The target was small ribosomal subunit protein bS20 from an Acidobacteriota bacterium.

Target sequence: MPNVKSAEKRMRQNVRRRSNNRRRRSEMRTEIKRFRQLLSDKKVDDARDVLKGVYSVIDRTAQHGVIHSNTAARYKSRLAKHLNESAS

Starting antibody Fv: VH: EVQLVQSGAEVKKPGASVKVSCKASGYTFTSNPMHWVRQAPGQGLEWIGGIDPSNGNAFYRRKFQGRVTMTADTSTSTVYMELSSLRSEDTAVYYCAREDEIYPMVLEYWGQGTLVTVSS VL: DVQVTQSPSSLSASVGDRVTITCRSSQSIDYSKNDYSLSWYLHKPGKAPQLLIYEIDARASGVPDRFSGSGSGTDFTLTISSLQPEDFATYYCQQHYGRSITFGQGTKVEIK

Predicted structure:
Amino acid sequence: MPNVKSAEKRMRQNVRRRSNNRRRRSEMRTEIKRFRQLLSDKKVDDARDVLKGVYSVIDRTAQHGVIHSNTAARYKSRLAKHLNESAS
Amino acid sequence: EVQLVQSGAEVKKPGASVKVSCKASGYTFTSNPMHWVRQAPGQGLEWIGGIDPSNGNAFYRRKFQGRVTMTADTSTSTVYMELSSLRSEDTAVYYCAREDEIYPMVLEYWGQGTLVTVSS
Amino acid sequence: DVQVTQSPSSLSASVGDRVTITCRSSQSIDYSKNDYSLSWYLHKPGKAPQLLIYEIDARASGVPDRFSGSGSGTDFTLTISSLQPEDFATYYCQQHYGRSITFGQGTKVEIK
């Protein structure tokens, strides 16, 4: 049985990991929401300008294991589709 | 604003088919999949399937495979769900629901529902 | 298929109470290789269902902040921090796995 100090260290690391993951997911959602709001406000050029930054946040979120890489790819594809349809 | 307007109530006999329509407005029709969900009296929500109107590809819950057909008409921005070989347990309110732009399988906008009654 | 089990099946509470509804998935959502999400819906008789929570803990547009979601792995929770008269309804969790949606069986919340 692992000693008590090793189990306590693992528990503290798990708490920090969950808190960091929640923060990263929230940051990603904030950037996606910003993009969606710009499109809702008919500010297509502004939405286009922020898209690269939104992709970066999505990719970092996947890199940290907060979302699966397939999920990240789908979010980016859907963002691009939404922008293209709003530009038409 | 996004609106989903469904066809009116239907009364059918066992063994018949029913085709329910869902007309979409307020967004680009081909941009989002459309789903169908039903609720039988005294029961919970039950997902039937969905369709991607951009390519016409439908996907069905296994339970309904072989009895349900979903189609999309882009010229009228309308999705159809046809359920065949009706039984009394198919009596339910049928809803269409549009998938979110970004988050898959999240059903943000719903039609008003269509009551389908199957009785002898 | 992934099964989703809700509890309780029904509950009765007073205005102002904190209400907690749980949803358990037969398979861990956070560790799947496939796309997945957990959402919560409110449904009143004669009305269409209404999305409350998507992506485990994000509130849908226009949803009051007394509604919150949480959870990970197989266990998920909808919390209503201070129940209001308009909150009596049946609540459903919804999970997807790939292109398949599963609803929980529902939790009816009755106001005393």

All structures and binding effects described here were predicted by computation, and none was measured in a laboratory.

## Mutant 1: L:Ala58

The edit of L:alanine 58 to leucine, in CDR-L2, gave a poorer predicted binder than the starting design. (H: and L: mark the antibody's heavy and light chains, each numbered sequentially; target residues have no prefix.) The alanine had rested against target Arg29. Leucine may have been too bulky there, although the mutant could not be placed reliably on the target. The starting design remained the template, the best design so far and the basis for the next edit.

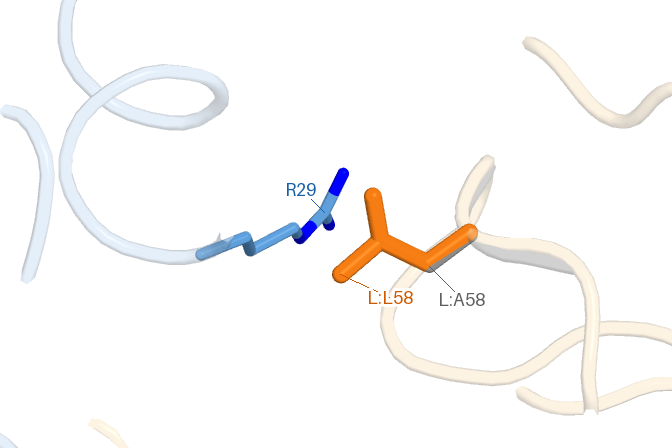
L:alanine 58 to leucine, overlaid on the template's pose near target Arg29, with the old side chain gray, the new one orange and the target blue. The close-ups each come from a single predicted structure, whose polar contacts are dashed; the description keeps to bonds found in a majority of the models.

## Mutant 2: L:Asp35

Computed binding went down on changing L:aspartate 35 to histidine in CDR-L1. The aspartate had no consistent target partner in this template, and the mutant's binding geometry was uncertain. The edit removed a negative charge, which could matter against such an arginine-rich target, but no specific contact explained the loss.

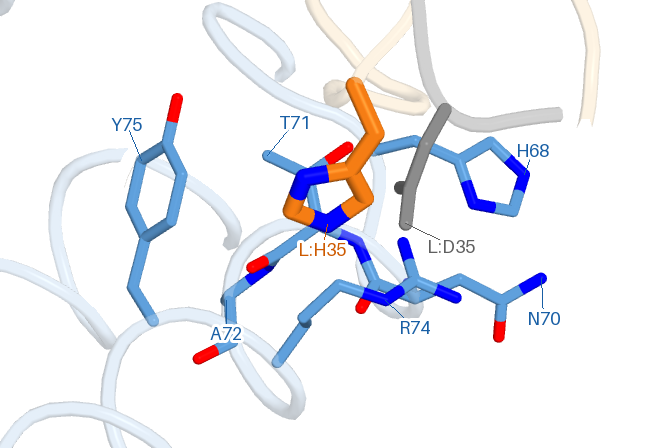
L:aspartate 35 to histidine, overlaid on the template's pose, with target residues including His68, Thr71 and Arg74.

## Mutant 3: L:Ala58

Changing L:alanine 58 to glutamate was expected to hurt binding. An acid might in principle pair with target Arg29, which the alanine touched, but no dependable model of the complex emerged. Since a hydrophobic and an acidic replacement had both lost ground, their larger size seemed the likelier problem.

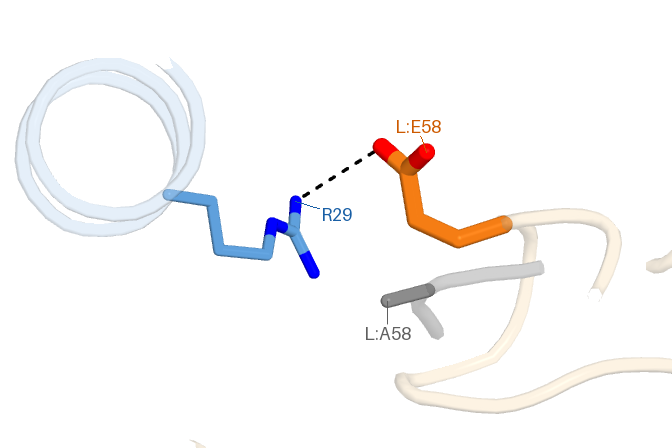
L:alanine 58 to glutamate, beside target Arg29.

## Mutant 4: H:Ala58 and L:Tyr36

This mutant combined H:alanine 58 to threonine in CDR-H2 with L:tyrosine 36 to serine in CDR-L1, and it ranked far worse than the template. Neither original residue held a steady contact with the target, and the mutant's placement was unreliable. The contacts therefore offered no explanation, and neither edit could be blamed alone.

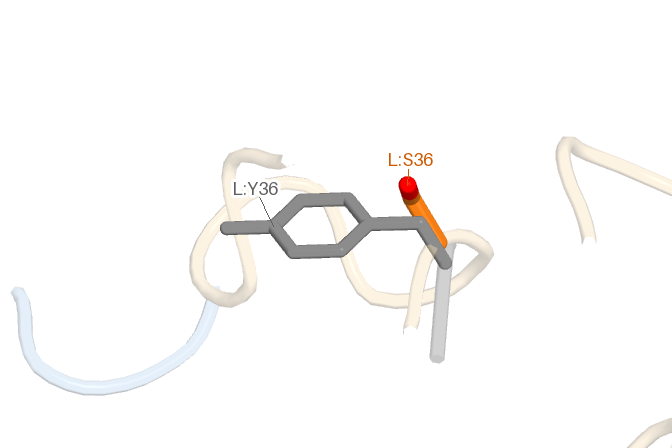
L:tyrosine 36 to serine, overlaid on the template's pose, with no target residue near enough to draw.

## Mutant 5: H:Glu101

With the edit of H:glutamate 101 to tyrosine in CDR-H3, computed binding went up. The glutamate had formed a salt bridge with target Arg36 and lain against His82. Tyrosine gave up the bridge, kept the His82 contact and hydrogen-bonded to Glu85. Elsewhere, H:Ser31 gained a hydrogen bond to Glu85, and L:Tyr31 settled against Arg25.

A hydrogen-bond donor probably suited the neighborhood of Glu85 better than a second acid did, even at the cost of a salt bridge. This mutant became the template.

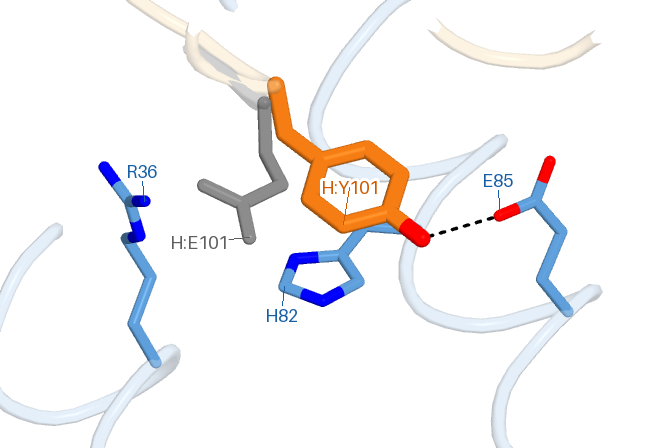
H:glutamate 101 to tyrosine, with target Arg36, His82 and Glu85.

## Mutant 6: L:Lys33

Switching L:lysine 33 to aspartate in CDR-L1 left computed binding about the same. Lysine had only grazed target His68, and aspartate only grazed Thr71. Indifference to a full charge reversal suggested that this side chain contributed little, and the template kept its lysine.

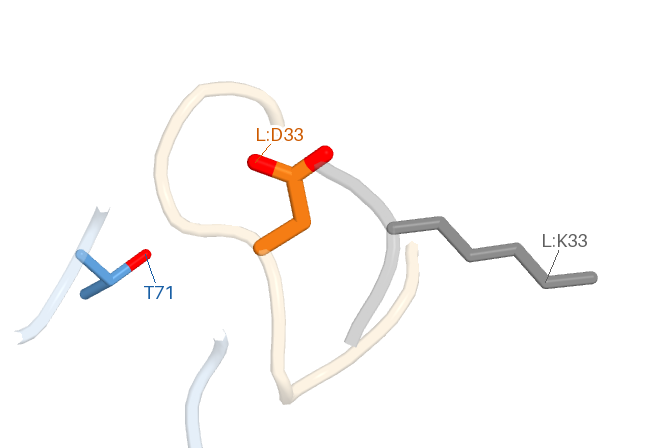
L:lysine 33 to aspartate near target Thr71, with the template overlaid on the mutant's pose.

## Mutant 7: L:Asp35

The mutant carrying L:aspartate 35 to serine ranked worse. In the current template, the aspartate formed a salt bridge with target Arg74, which the short, neutral serine hardly reached. L:Glu55 gained a salt bridge with Arg29, but that apparently did not make up for the lost pair.

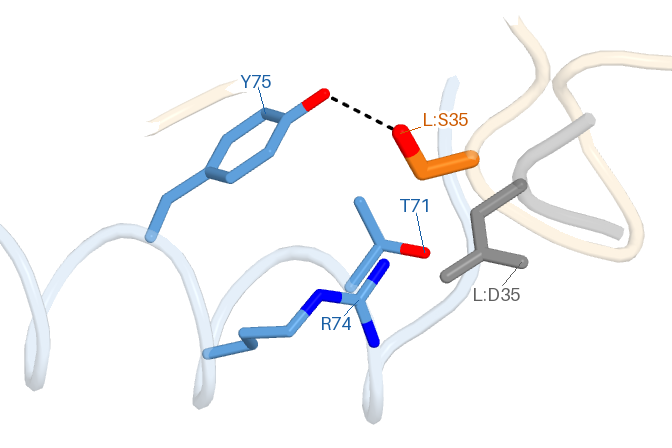
L:aspartate 35 to serine, with target Thr71, Arg74 and Tyr75.

## Mutant 8: H:Asp100

Editing H:aspartate 100 to glutamine in CDR-H3 produced a far poorer predicted binder. The aspartate's salt bridge with target Arg36 disappeared, while H:Gln100 and H:Tyr101 made backbone hydrogen bonds to Arg78. An amide can form hydrogen bonds but cannot balance an arginine's charge, so the missing acid was the likely cause.

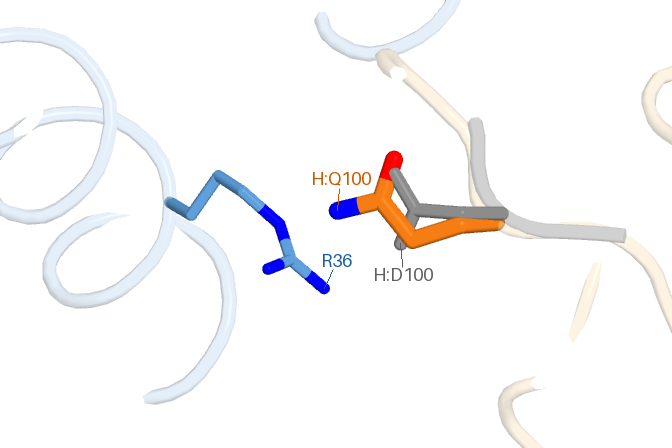
H:aspartate 100 to glutamine, beside target Arg36.

## Mutant 9: H:Asp100

Computed binding went down sharply with H:aspartate 100 to tryptophan. A large, uncharged ring replaced the small acid that had paired with target Arg36. The modelled complex was too uncertain to show new contacts, but the result again fitted a need for negative charge here.

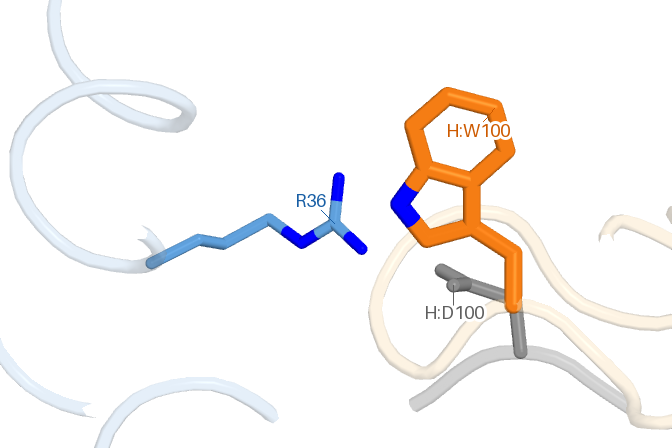
H:aspartate 100 to tryptophan, beside target Arg36.

## Mutant 10: L:Ala58

Changing L:alanine 58 to glycine was expected to help binding. Without the methyl group, this position only brushed target Arg29, and the framework residue L:Tyr54 now lay against that arginine. Trimming the side chain may have given Arg29 room to meet the aromatic ring, or let the loop relax. Either reading agreed with the poorer results for leucine and glutamate. L:Gly58 joined H:Tyr101 in the template.

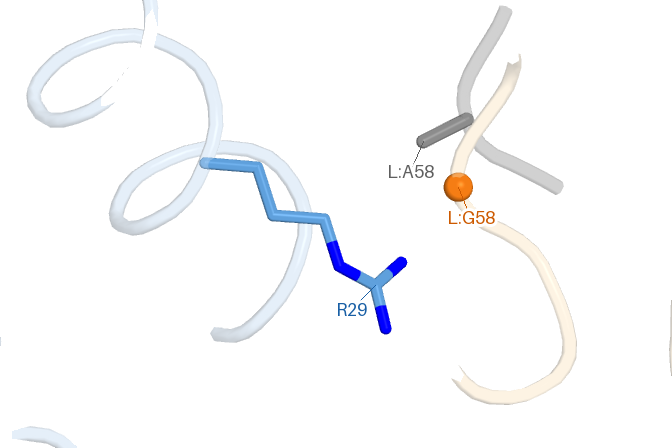
L:alanine 58 to glycine, beside target Arg29.

## Mutant 11: L:Lys33

The edit of L:lysine 33 to threonine ranked about level with the template and was not kept. Both side chains made only glancing contact with target His68. Positive, negative and neutral residues had now performed similarly here, as is common at the rim of an interface.

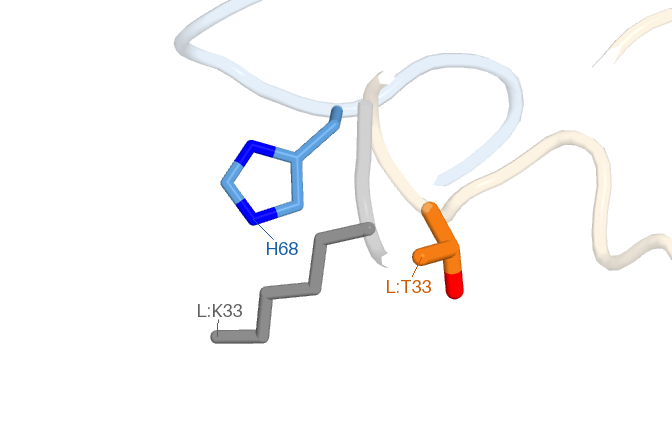
L:lysine 33 to threonine, near target His68.

## Mutant 12: H:Tyr101

A better predicted binder came from changing H:tyrosine 101 to arginine. In this template's model, the tyrosine simply leaned on target His82. Arginine preserved that packing, added a hydrogen bond to His82 and formed a salt bridge with Glu85.

Meanwhile, H:Ile102 lost its contact with Tyr75, and H:Glu108 lost its salt bridge with Arg36. Pairing a long, positive side chain with Glu85 apparently outweighed both losses, and H:Arg101 was carried forward with L:Gly58.

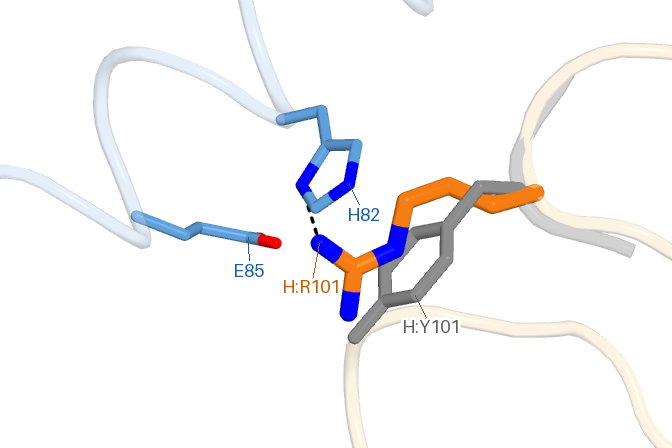
H:tyrosine 101 to arginine, with target His82 and Glu85.

## Mutant 13: L:Asn34

Computed binding hardly moved after the edit of L:asparagine 34 to glycine in CDR-L1. Asparagine had skimmed target His68, and glycine skimmed His68 and Thr71. L:Tyr31 gained packing against Arg25 and L:Asp57 a salt bridge with Arg22, yet these brought no clear advantage. The template stayed as it was.

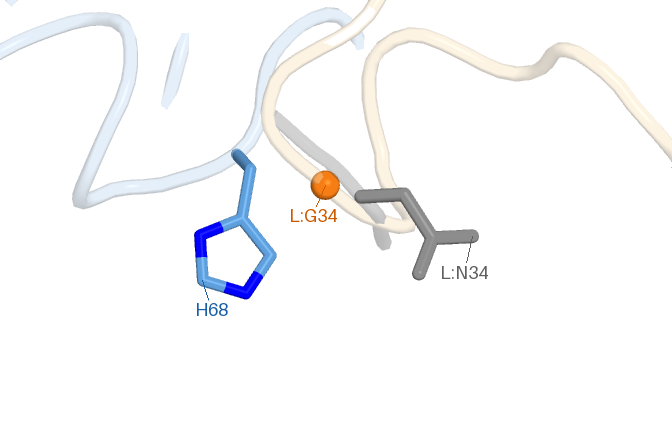
L:asparagine 34 to glycine, near target His68.

## Mutant 14: H:Glu108 and L:Asn34

Pairing H:glutamate 108 to aspartate in CDR-H3 with L:asparagine 34 to glycine was expected neither to help nor to hurt. Neither acid at the heavy-chain position engaged the target consistently, and L:Gly34 lightly touched His68 and Asn70. A backbone hydrogen bond appeared between L:Gly69 and target Arg22 without evident benefit. Neither edit was adopted from this mutant.

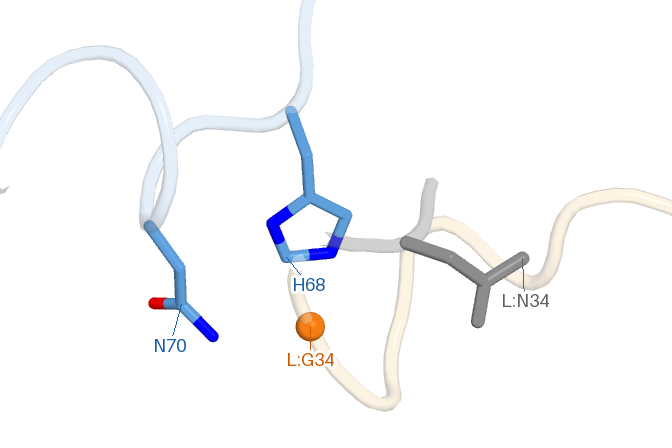
L:asparagine 34 to glycine near target His68 and Asn70, with the template overlaid on the mutant's pose.

## Mutant 15: H:Arg101

Changing H:arginine 101 to asparagine sent computed binding down. Asparagine still lay against target His82 and made a backbone hydrogen bond to it, but the salt bridge with Glu85 was gone. H:Ser31 gained a backbone hydrogen bond to Lys81, and H:Ile102 recovered its contact with Tyr75. That these did not compensate suggested that arginine's reach and charge mattered more.

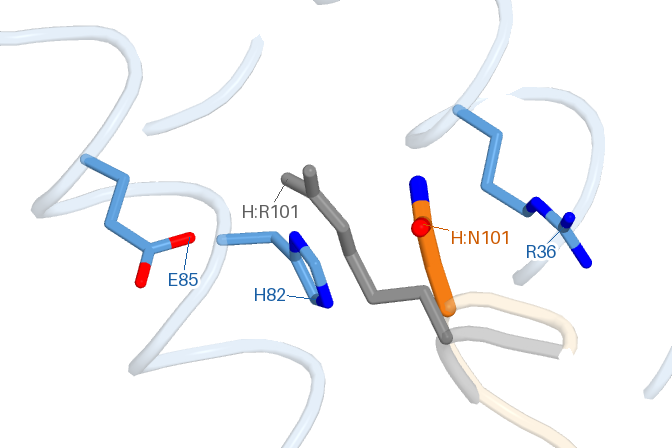
H:arginine 101 to asparagine, with target Arg36, His82 and Glu85.

## Mutant 16: H:Asp100 and L:Tyr54

Together, H:aspartate 100 to asparagine and the framework edit L:tyrosine 54 to tryptophan ranked far worse. Asparagine kept the backbone hydrogen bond to target Arg78 but lost the salt bridge with Arg36. Tryptophan rested on Arg29, as tyrosine had.

Asparagine is close to aspartate in shape, so the lost charge was a plausible cause, in line with mutants 8 and 9. However, neither edit was tried alone, and the larger ring could also have contributed.

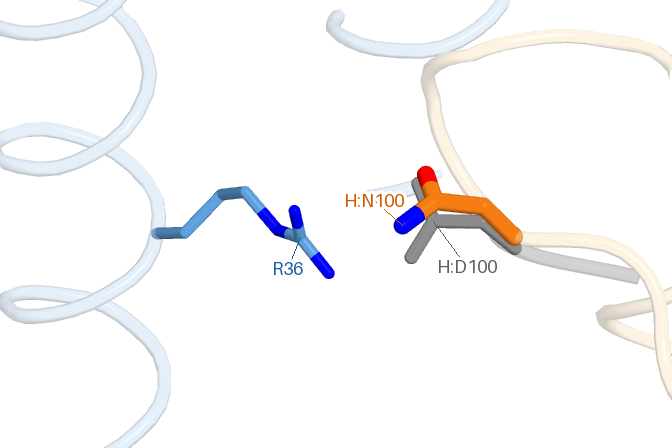
H:aspartate 100 to asparagine, beside target Arg36.

## Mutant 17: L:Asn34 and L:Tyr36

This mutant combined L:asparagine 34 to glycine with L:tyrosine 36 to serine, and it ranked better than the template. Where asparagine had merely brushed target His68, glycine made backbone hydrogen bonds to Thr71 and Arg74. Neighboring L:Lys33 gained one to Asn70. Neither L:Tyr36 nor L:Ser36 had a stable target contact.

The glycine edit alone had been neutral on the same template, so the serine appeared to act indirectly, perhaps by giving the more flexible loop room to bring its backbone against the target. Serine was never tried alone, and it had been part of a far poorer predicted binder in mutant 4. Both edits entered the template together.

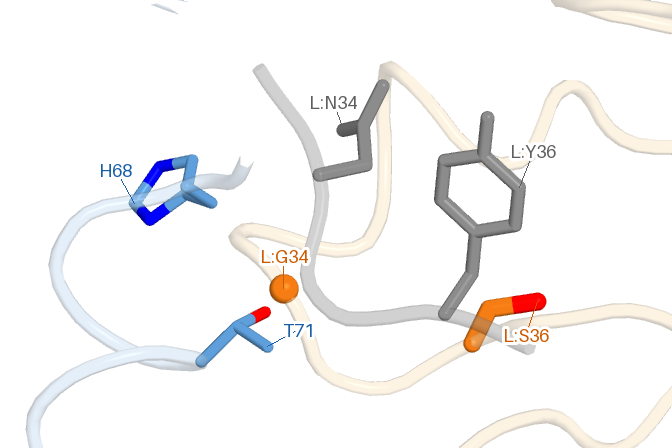
L:asparagine 34 to glycine and L:tyrosine 36 to serine, with target His68 and Thr71.

## Mutant 18: L:Asp35

The edit of L:aspartate 35 to tyrosine was expected to hurt binding. The ring lay against target Asn70 and Arg74, but the aspartate's salt bridge with Arg74 was lost. Packing seemed a poor substitute for charge pairing here, consistent with the results for histidine and serine, and the aspartate was retained.

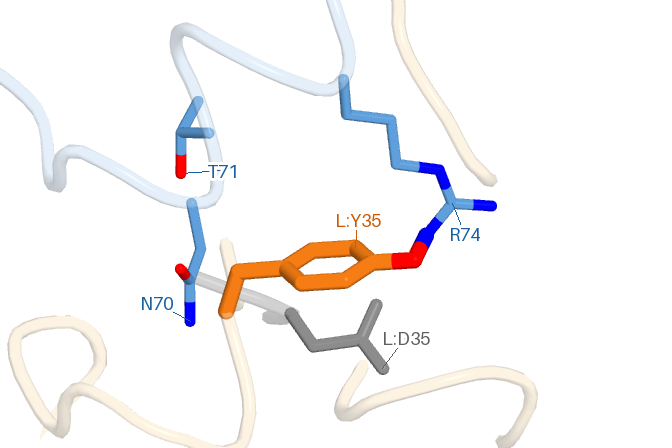
L:aspartate 35 to tyrosine, with target Asn70, Thr71 and Arg74.

## What the predictions favored

Mutant 17 was the best design overall and a far better predicted binder than the starting antibody, with a confidently modelled interface. It carried H:glutamate 101 to arginine, L:asparagine 34 to glycine, L:tyrosine 36 to serine and L:alanine 58 to glycine.

Final antibody Fv: VH: EVQLVQSGAEVKKPGASVKVSCKASGYTFTSNPMHWVRQAPGQGLEWIGGIDPSNGNAFYRRKFQGRVTMTADTSTSTVYMELSSLRSEDTAVYYCAREDRIYPMVLEYWGQGTLVTVSS VL: DVQVTQSPSSLSASVGDRVTITCRSSQSIDYSKGDSSLSWYLHKPGKAPQLLIYEIDGRASGVPDRFSGSGSGTDFTLTISSLQPEDFATYYCQQHYGRSITFGQGTKVEIK

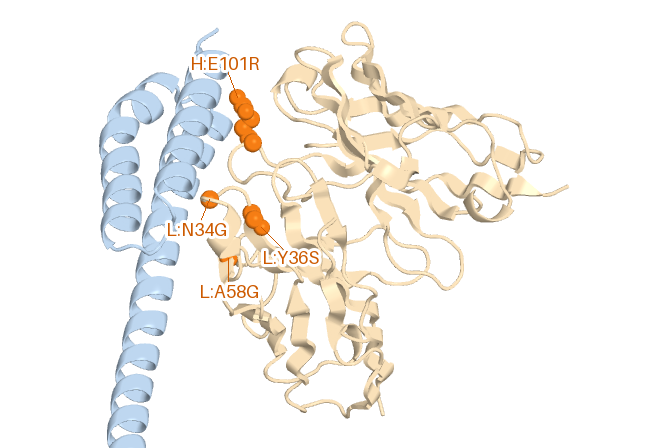
The whole final complex, with the target pale blue, the antibody pale orange and the side chains that differ from the start as orange spheres.

Against this largely helical, arginine-rich site, the predictions favored acids placed opposite particular arginines. H:Asp100 paired with target Arg36 and L:Asp35 with Arg74, and every mutant that replaced either ranked worse, by a wide margin for H:Asp100. H:Glu99 with Arg78 and L:Asp57 with Arg25 and Arg29 followed the same pattern, though neither was edited. Local charge seemed to matter more than overall charge: beside target His82 and Glu85, the favored residue was the positive H:Arg101, despite the nearby Lys81.

Much of the modelled packing came from H:Ile102, H:Tyr103 and H:Pro104, which together covered target Ile32, Tyr75, Leu79 and the adjacent arginines. L:Glu55 added hydrogen bonds to Arg29 and Tyr75, and H:Ser31 to Glu85. Alternatives at these positions were not explored.

In the light-chain loops, the predictions favored small residues: L:Gly58, with L:Tyr54 lying against Arg29, and L:Gly34 together with L:Ser36. L:Lys33 tolerated both replacements tried. The changes to avoid, by these predictions, were enlarging L:Gly58, removing the charge of H:Asp100 or L:Asp35, and exchanging H:Arg101 for an acidic or short neutral side chain.